Mutations in a minibinder against a Bacteroidota NADH:ubiquinone oxidoreductase subunit

The binder covers an exposed strand edge and nearby helices and loops of the target, the NADH:ubiquinone oxidoreductase 30 kDa subunit domain-containing protein. Structures and binding outcomes here are all computed, not measured.

Target: MNKEELKIRLGELFPAAAFEEGGEWTTVTIDAAEWEGFAREIRWAEGLAFDYLFCVTAVDWRTHFTMVYHLTSTLHRHTLVVKVKLDHEQPVIRTVSDIWRTAEFHEREAFDLMGVVFTGHPDLRRLFMTDDWKGWPLRKDYEDPVNMIKL

Starting binder (91 residues): MIRTFLGLDKDGNWFVETKNFPDNLSEKEMIEIVKKTIKEVFPDIEIVAILDSDEDDLSKFSKEDLEFLRENGDDVEKVVKFLEKKKKKRQ

The predicted pose of the binder on its target:
């Protein structure tokens, strides 16, 4: 499908989806609660078949997080950008590592550096920090507790 | 090969992007792909570090190394320099 056809098809399937104007690729914002259902539909539905997750980005805006997923169909050669806003205090989203296996690595990096929690992830561990480490060092709101600063 | 990119926009907002690349790309070629990919979402980014997400990870950091990151986590320049030094030692 071309960009306009993809927007129409996804808008019919997901009426609450918010589409951006312009840009090279169809870009859509989905609520975190709808993400799992949306991800499964775009992966398996005839004519969509987004079988390749090629980029995962986590952005810390200080007021919220945005997860950005870049997907393509190797069959239909169309690309989709999905944005999901997360609450900054409780940044929780369903893993898609059972839909796209490469997401397992992508999600662990976002968890380790930004503290985004992927529910249902098979091996969500800190690649950069030990289990006893508190906080996420690259988050803008990361604060060293008073007892940690004096050493 | 999987690589993780750390970057900043012009307002100092952090992003973390993980991407799978063909094995024959140079680091400069990968940076250009990442900039092009993210430009549609976040213009004017600066890539500050590249991490190997496959086998070149930070799980082998000593307690002293983790203490450095904890103490300096809000200092972007120190974190970047530290991560680059750890990457170099693996070569």
């Amino acid at each position: 499908m071309n960009k306009e056809e993809l927007k129409i098809r996804l808008g019919e399937l997901f009426p609450a989806a918010a589409f951006e104007e312009g840009g090279e690729w169809t870009t859509v914002t989905i609520d975190a609660a709808e993400w799992e259902g949306f991800a499964r539909e775009i992966r398996w539905a005839e004519g969509l078949a987004f079988d390749y997750l090629f980029c995962v980005t986590a952005v810390d805006w200080r007021t919220h997080f945005t997860m950005v997923y870049h997907l393509t169909s190797t069959l239909h050669r169309h690309t989709l950008v999905v944005k999901v806003k997360l609450d900054h205090e409780q940044p929780v989203i369903r893993t898609v590592s059972d839909i796209w296996r490469t997401a397992e690595f992508h999600e662990r990096e976002a968890f380790d550096l930004m503290g985004v929690v992927f529910t249902g992830h098979p091996d969500l561990r800190r690649l950069f920090m030990t289990d006893d480490w508190k906080g996420w060092p690259l988050r803008k709101d990361y604060e060293d507790p008073v007892n940690m600063i004096k050493l | 090969m999987i690589r993780t990119f750390l970057g900043l926009d012009k307002d100092g907002n952090w992003f973390v992007e993980t991407k799978n690349f063909p094995d024959n790309l140079s680091e400069k070629e990968m940076i250009e792909i990442v900039k092009k990919t993210i430009k549609e979402v976040f213009p004017d980014i600066e890539i500050v570090a590249i991490l190997d997400s496959d086998e070149d990870d930070l799980s082998k950091f000593s307690k002293e190394d983790l203490e450095f990151l904890r103490e300096n986590g809000d200092d972007v320049e120190k974190v970047v320099k530290f991560l680059e030094k750890k990457k170099k030692k693996r070569q």

Trp14, Val16 and Thr18, on the binder's second strand, pair backbone to backbone with target Asp60, Ala58 and Val56. Each mutant is built from and compared with the best design so far.

1. Probably, isoleucine 2 to glutamate with leucine 58 to alanine leaves the binder binding less tightly. Binder Ile2, on the first strand, and loop residue Leu58 originally touch target Phe105 and Phe128. The mutant cannot be placed reliably, but lost hydrophobic contact is a plausible cause.

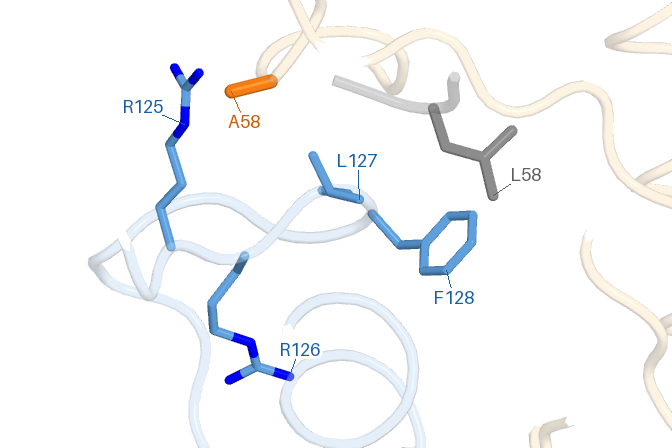
Leucine 58 to alanine, overlaid on the earlier pose near target Leu127 and Phe128, with the old side chain gray, the new orange and target residues blue. Only one of the repeated predictions is pictured each time, with dashes for its possible hydrogen bonds; the text follows the consensus of the predictions, so the two can differ.

2. The mutant with phenylalanine 42 to tyrosine and leucine 66 to serine is predicted to bind about as tightly. Binder Tyr42 keeps its loop against target Val59, Trp61 and Val68 and adds Lys83, while the small, polar serine in the second helix loses target Trp133.

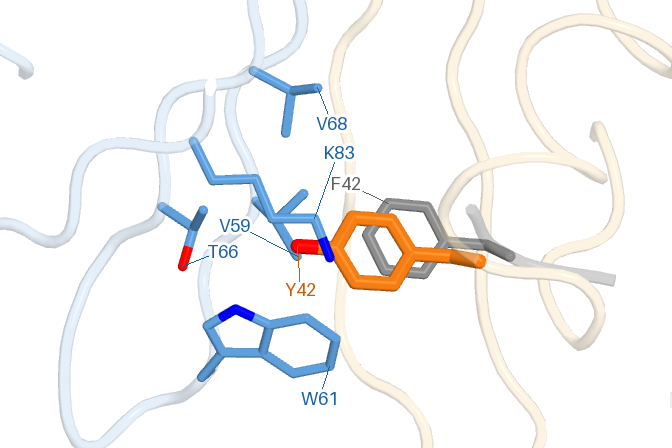
Phenylalanine 42 to tyrosine beside target Val59, Trp61, Val68 and Lys83.

3. If asparagine 13 to glutamate and leucine 58 to tyrosine are introduced, binding is expected to weaken. The original residues lie against target Trp61 and Phe128, respectively. The mutant's position is uncertain, so neither the charge nor the bulk can be blamed.

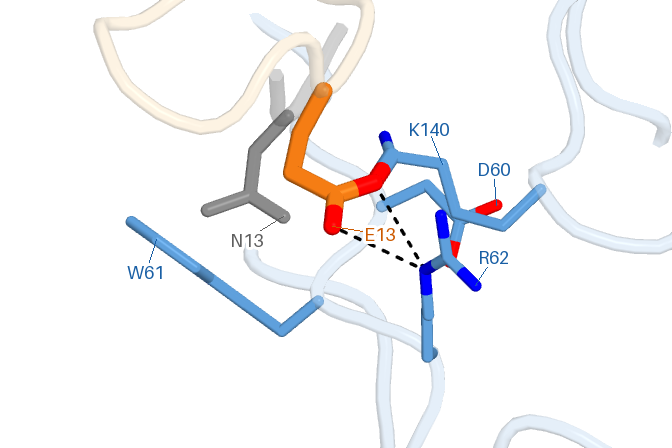
Asparagine 13 to glutamate near target Asp60, Trp61 and Arg62.

4. With isoleucine 38 to serine and arginine 70 to valine, the modelled binder holds the target about as firmly. Both helical positions are peripheral. Position 38 loses a faint contact with target Thr57, and position 70 exchanges a brush with target Tyr142 and Asp144 for one with Leu151.

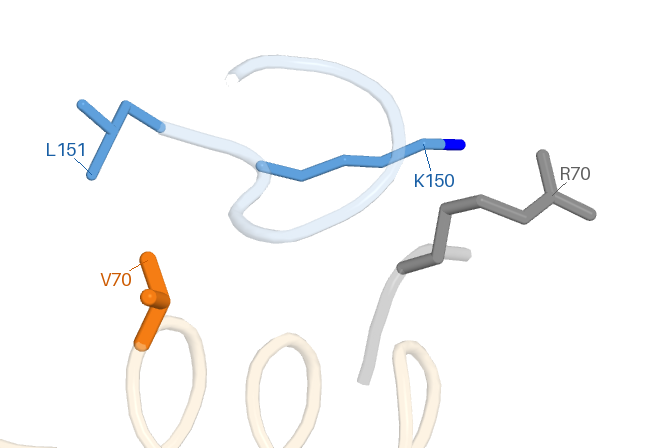
Arginine 70 to valine near target Lys150 and Leu151, with the old binder overlaid on the new pose.

5. By the model's reckoning, asparagine 20 to aspartate with phenylalanine 42 to tyrosine makes a stronger binder, now the best design so far. Asp20, on the pairing strand, only grazes target Phe54, and Tyr42 keeps the phenylalanine's partners, so these contacts explain little. Elsewhere, the binder's Thr18 gains a hydrogen bond to target His106.

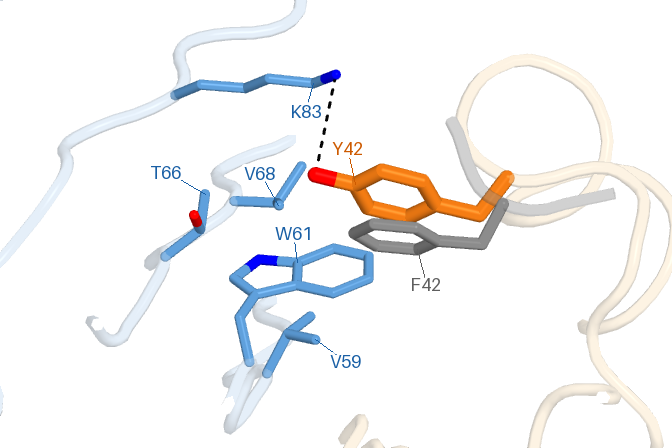
Phenylalanine 42 to tyrosine among target Val59, Trp61, Thr66 and Val68.

6. With tryptophan 14 to arginine and threonine 18 to tyrosine in place, predicted binding falls sharply. Besides pairing, binder Trp14 covers target Leu138, and Thr18 fits against target His106 and Glu109. No dependable arrangement emerges; a charge beside the leucine or a crowding ring could be responsible.

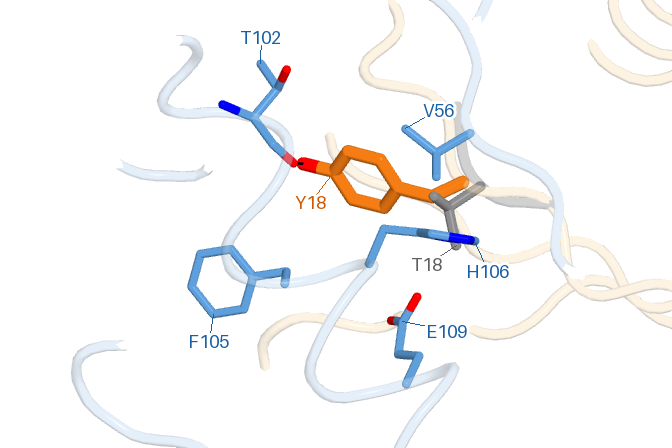
Threonine 18 to tyrosine near target Val56, His106 and Glu109.

7. Combining aspartate 11 to asparagine, phenylalanine 15 to glutamine, glutamate 17 to aspartate and aspartate 56 to alanine probably loosens binding. The two loop aspartates contact target Arg62 and Phe128. The mutant's placement is unreliable, but glutamine may cover target Val59 and Trp61 poorly, and the shorter aspartate may miss the hydrogen bond to target Thr57.

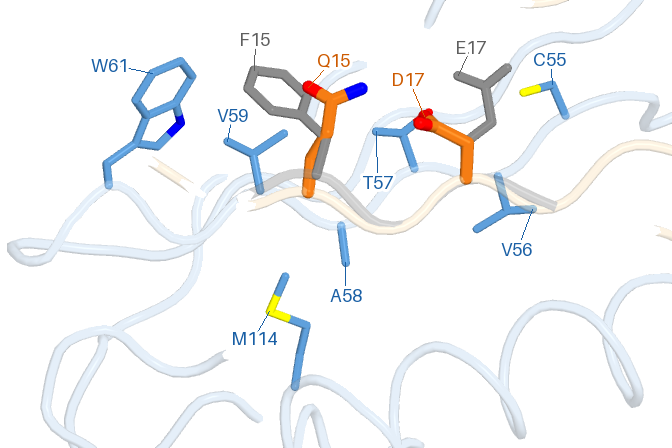
Phenylalanine 15 to glutamine and glutamate 17 to aspartate near target Cys55, Thr57, Val59 and Trp61.

8. The mutant with threonine 4 to phenylalanine, glutamate 17 to histidine, leucine 58 to asparagine and arginine 70 to asparagine is predicted to bind about as tightly. Binder His17 preserves the hydrogen bond to target Thr57, and Phe4 trades one with target Glu109 for contact with Glu109 and Leu127. Asn58 leaves the target, and Asn70 still touches target Tyr142. Binder Trp14 loses its backbone pairing, so gains and losses may offset.

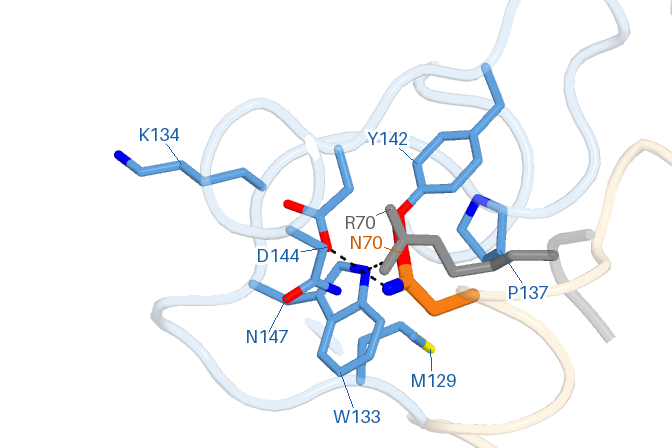
Arginine 70 to asparagine near target Trp133, Tyr142 and Asp144, with the old binder overlaid on the new pose.

9. If threonine 18 to alanine and glutamate 40 to glutamine are introduced, binding is expected to stay about the same. Binder Ala18 loses the hydrogen bonds to target His106 but still touches it and pairs with Val56, suggesting the hydroxyl is dispensable. Gln40, in the first helix, removes a like charge beside target Glu24 and hydrogen-bonds to it.

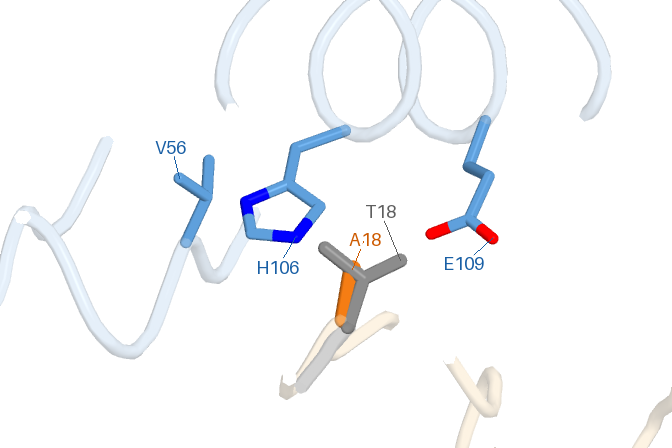
Threonine 18 to alanine beside target Val56, His106 and Glu109.

10. With asparagine 13 to glutamine, valine 16 to alanine, glutamate 17 to glutamine and lysine 19 to alanine, the modelled binder holds less firmly. All lie on the pairing strand, and the resulting geometry is uncertain. Alanine may underfill the space binder Val16 occupies against target Leu113 and Met114.

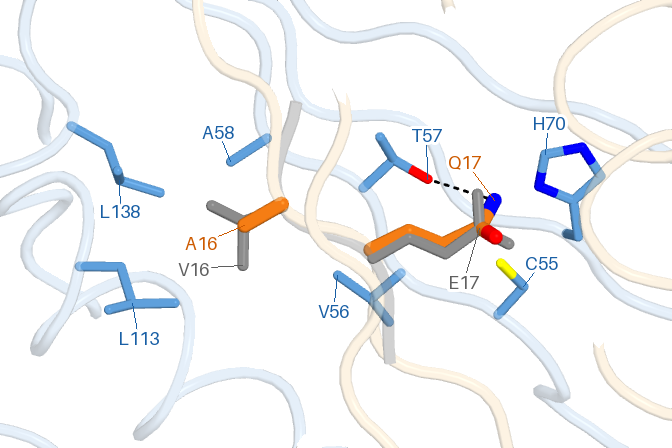
Valine 16 to alanine and glutamate 17 to glutamine near target Thr57, Ala58 and Leu113.

11. By the model's reckoning, valine 16 to leucine with glutamate 17 to lysine makes a far weaker binder, with no trustworthy placement. Leucine is longer and less suited to strands than valine and may crowd target Leu113. Lysine reverses the charge beside target Cys55 and Thr57. Either could contribute.

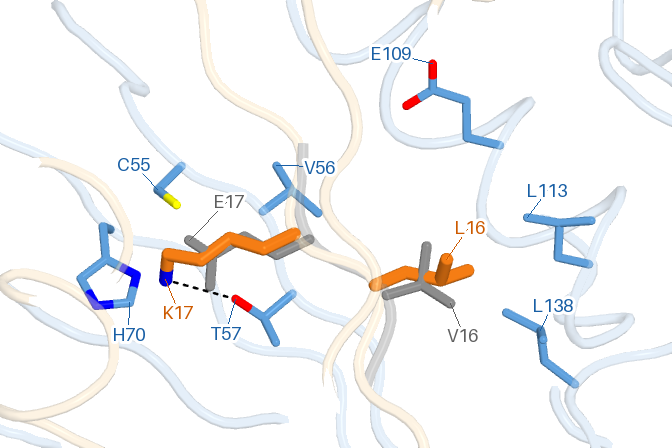
Valine 16 to leucine and glutamate 17 to lysine near target Cys55, Thr57 and Leu113.

12. With phenylalanine 15 to tyrosine, valine 16 to leucine, tyrosine 42 to leucine and lysine 63 to asparagine in place, predicted binding falls. Binder Lys63 has no lasting contact to lose, whereas positions 15 and 42 share target Val59 and Trp61. The complex is poorly defined, though the recurrence of binder Leu16 makes it a suspect.

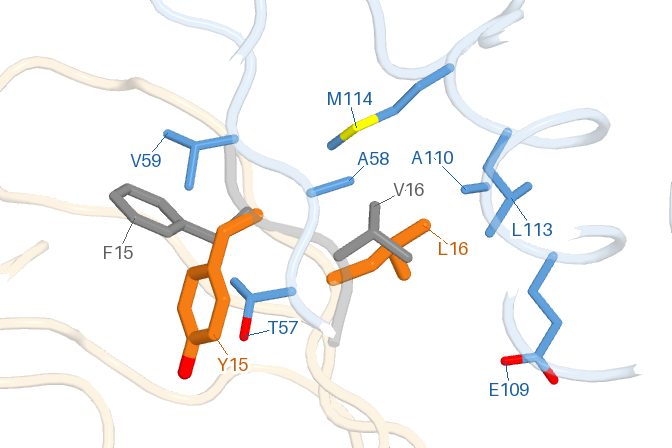
Valine 16 to leucine and phenylalanine 15 to tyrosine near target Val59, Leu113 and Met114.

13. Combining lysine 19 to arginine, leucine 58 to histidine, lysine 63 to methionine and arginine 70 to lysine probably leaves binding just as tight. Binder Arg19 settles against target Phe54 and Cys55, and Met63 reaches target Trp133. Perhaps offsetting this, His58 and Lys70 lose hydrogen bonds to the backbone of target Phe128 and Tyr142.

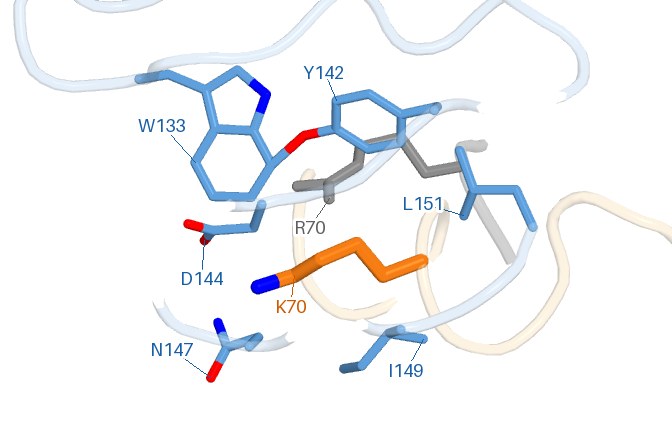
Arginine 70 to lysine near target Trp133, Tyr142 and Asp144, with the old binder overlaid on the new pose.

14. The mutant with phenylalanine 15 to isoleucine and valine 41 to alanine is predicted to bind far more tightly, and becomes the best design so far. Binder Ile15 keeps target Val59 but gives up Thr57 and Trp61. Ala41, in the first helix, exchanges contact with target Val81 for a backbone hydrogen bond to Lys83. Smaller side chains may seat the binder better, and isoleucine favors strands, but neither mutation is tested alone.

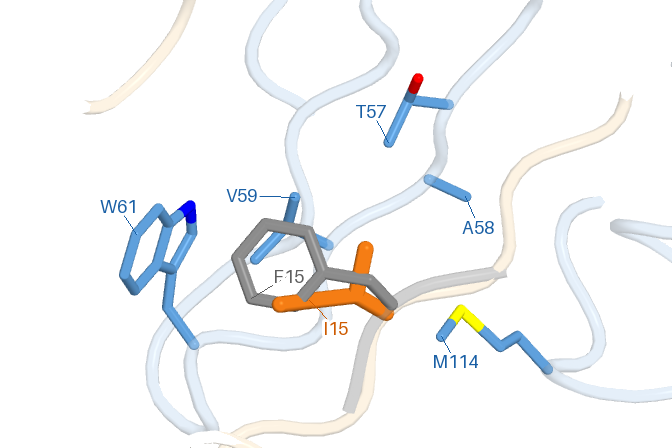
Phenylalanine 15 to isoleucine near target Thr57, Val59 and Trp61.

15. If threonine 18 to serine, alanine 41 to valine, tyrosine 42 to phenylalanine and serine 53 to alanine are introduced, binding is expected to improve, and all are carried forward. Binder Ser18 hydrogen-bonds to target His106. The restored Val41 touches target Val68 while keeping the Lys83 bond, so that bond does not require alanine. Phe42 adds target Thr66, and loop residue Ala53 remains marginal.

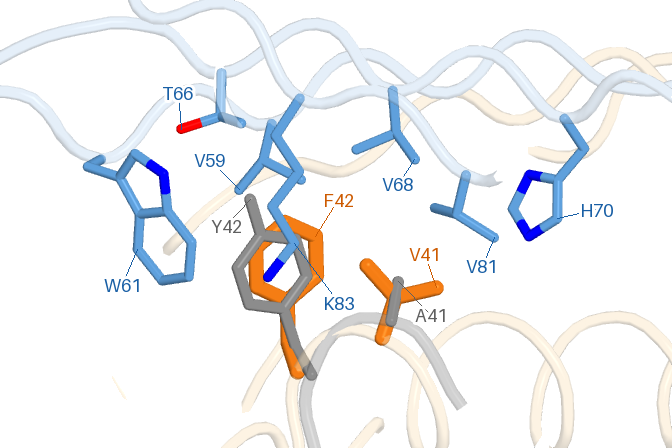
Tyrosine 42 to phenylalanine and alanine 41 to valine near target Trp61, Thr66, Val68 and Lys83.

16. With serine 18 to tyrosine and aspartate 20 to isoleucine, the modelled binder holds far less firmly and cannot be positioned with confidence. Before mutation, binder Asp20 pairs with target Phe54 and hydrogen-bonds to Tyr52, which an isoleucine side chain cannot do. Tyrosine 18 again accompanies a large loss, suggesting little room beside target His106.

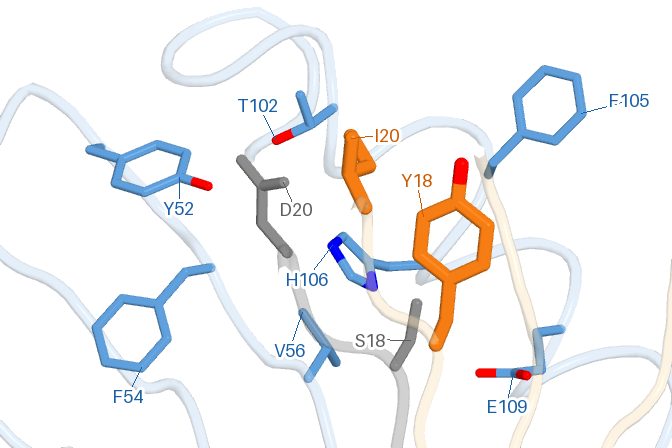
Serine 18 to tyrosine and aspartate 20 to isoleucine near target Tyr52, Phe54 and His106.

Mutant 15 is the best design overall, with a confidently modelled interface and far stronger predicted binding than the start. Its net mutations are phenylalanine 15 to isoleucine, threonine 18 to serine, asparagine 20 to aspartate and serine 53 to alanine.

Final binder: MIRTFLGLDKDGNWIVESKDFPDNLSEKEMIEIVKKTIKEVFPDIEIVAILDADEDDLSKFSKEDLEFLRENGDDVEKVVKFLEKKKKKRQ

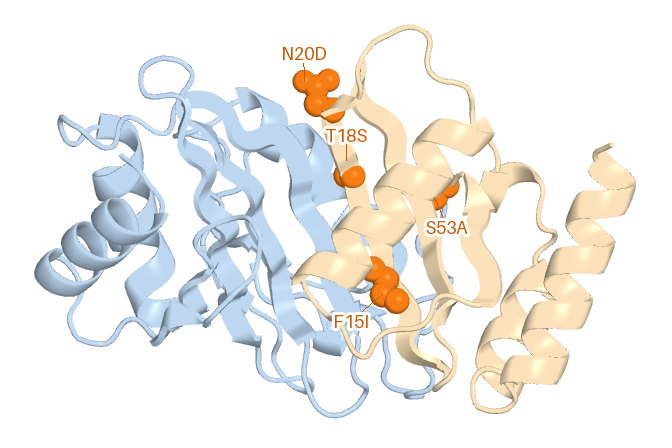
The final complex, target pale blue and binder pale orange, with side chains that differ from the start as orange spheres.

Although the mutations were always tested in combination, the predictions favor a binder strand paired through positions 14, 16, 18 and 20 with target Asp60, Ala58, Val56 and Phe54. Along it, they favor tryptophan 14 over target Leu138, isoleucine 15 on Val59, valine 16 against Leu113 and Met114, a hydrogen-bonding residue at 17 for Thr57, a small one at 18 beside His106, and aspartate 20 near Tyr52. Binder Val41 and an aromatic ring at 42 cover the patch around target Trp61 and Val68, while binder positions 63, 66 and 70 appear tolerant. The predictions argue against bulk at binder position 18, resizing Val16, and polar or charged replacements at 14 and 15.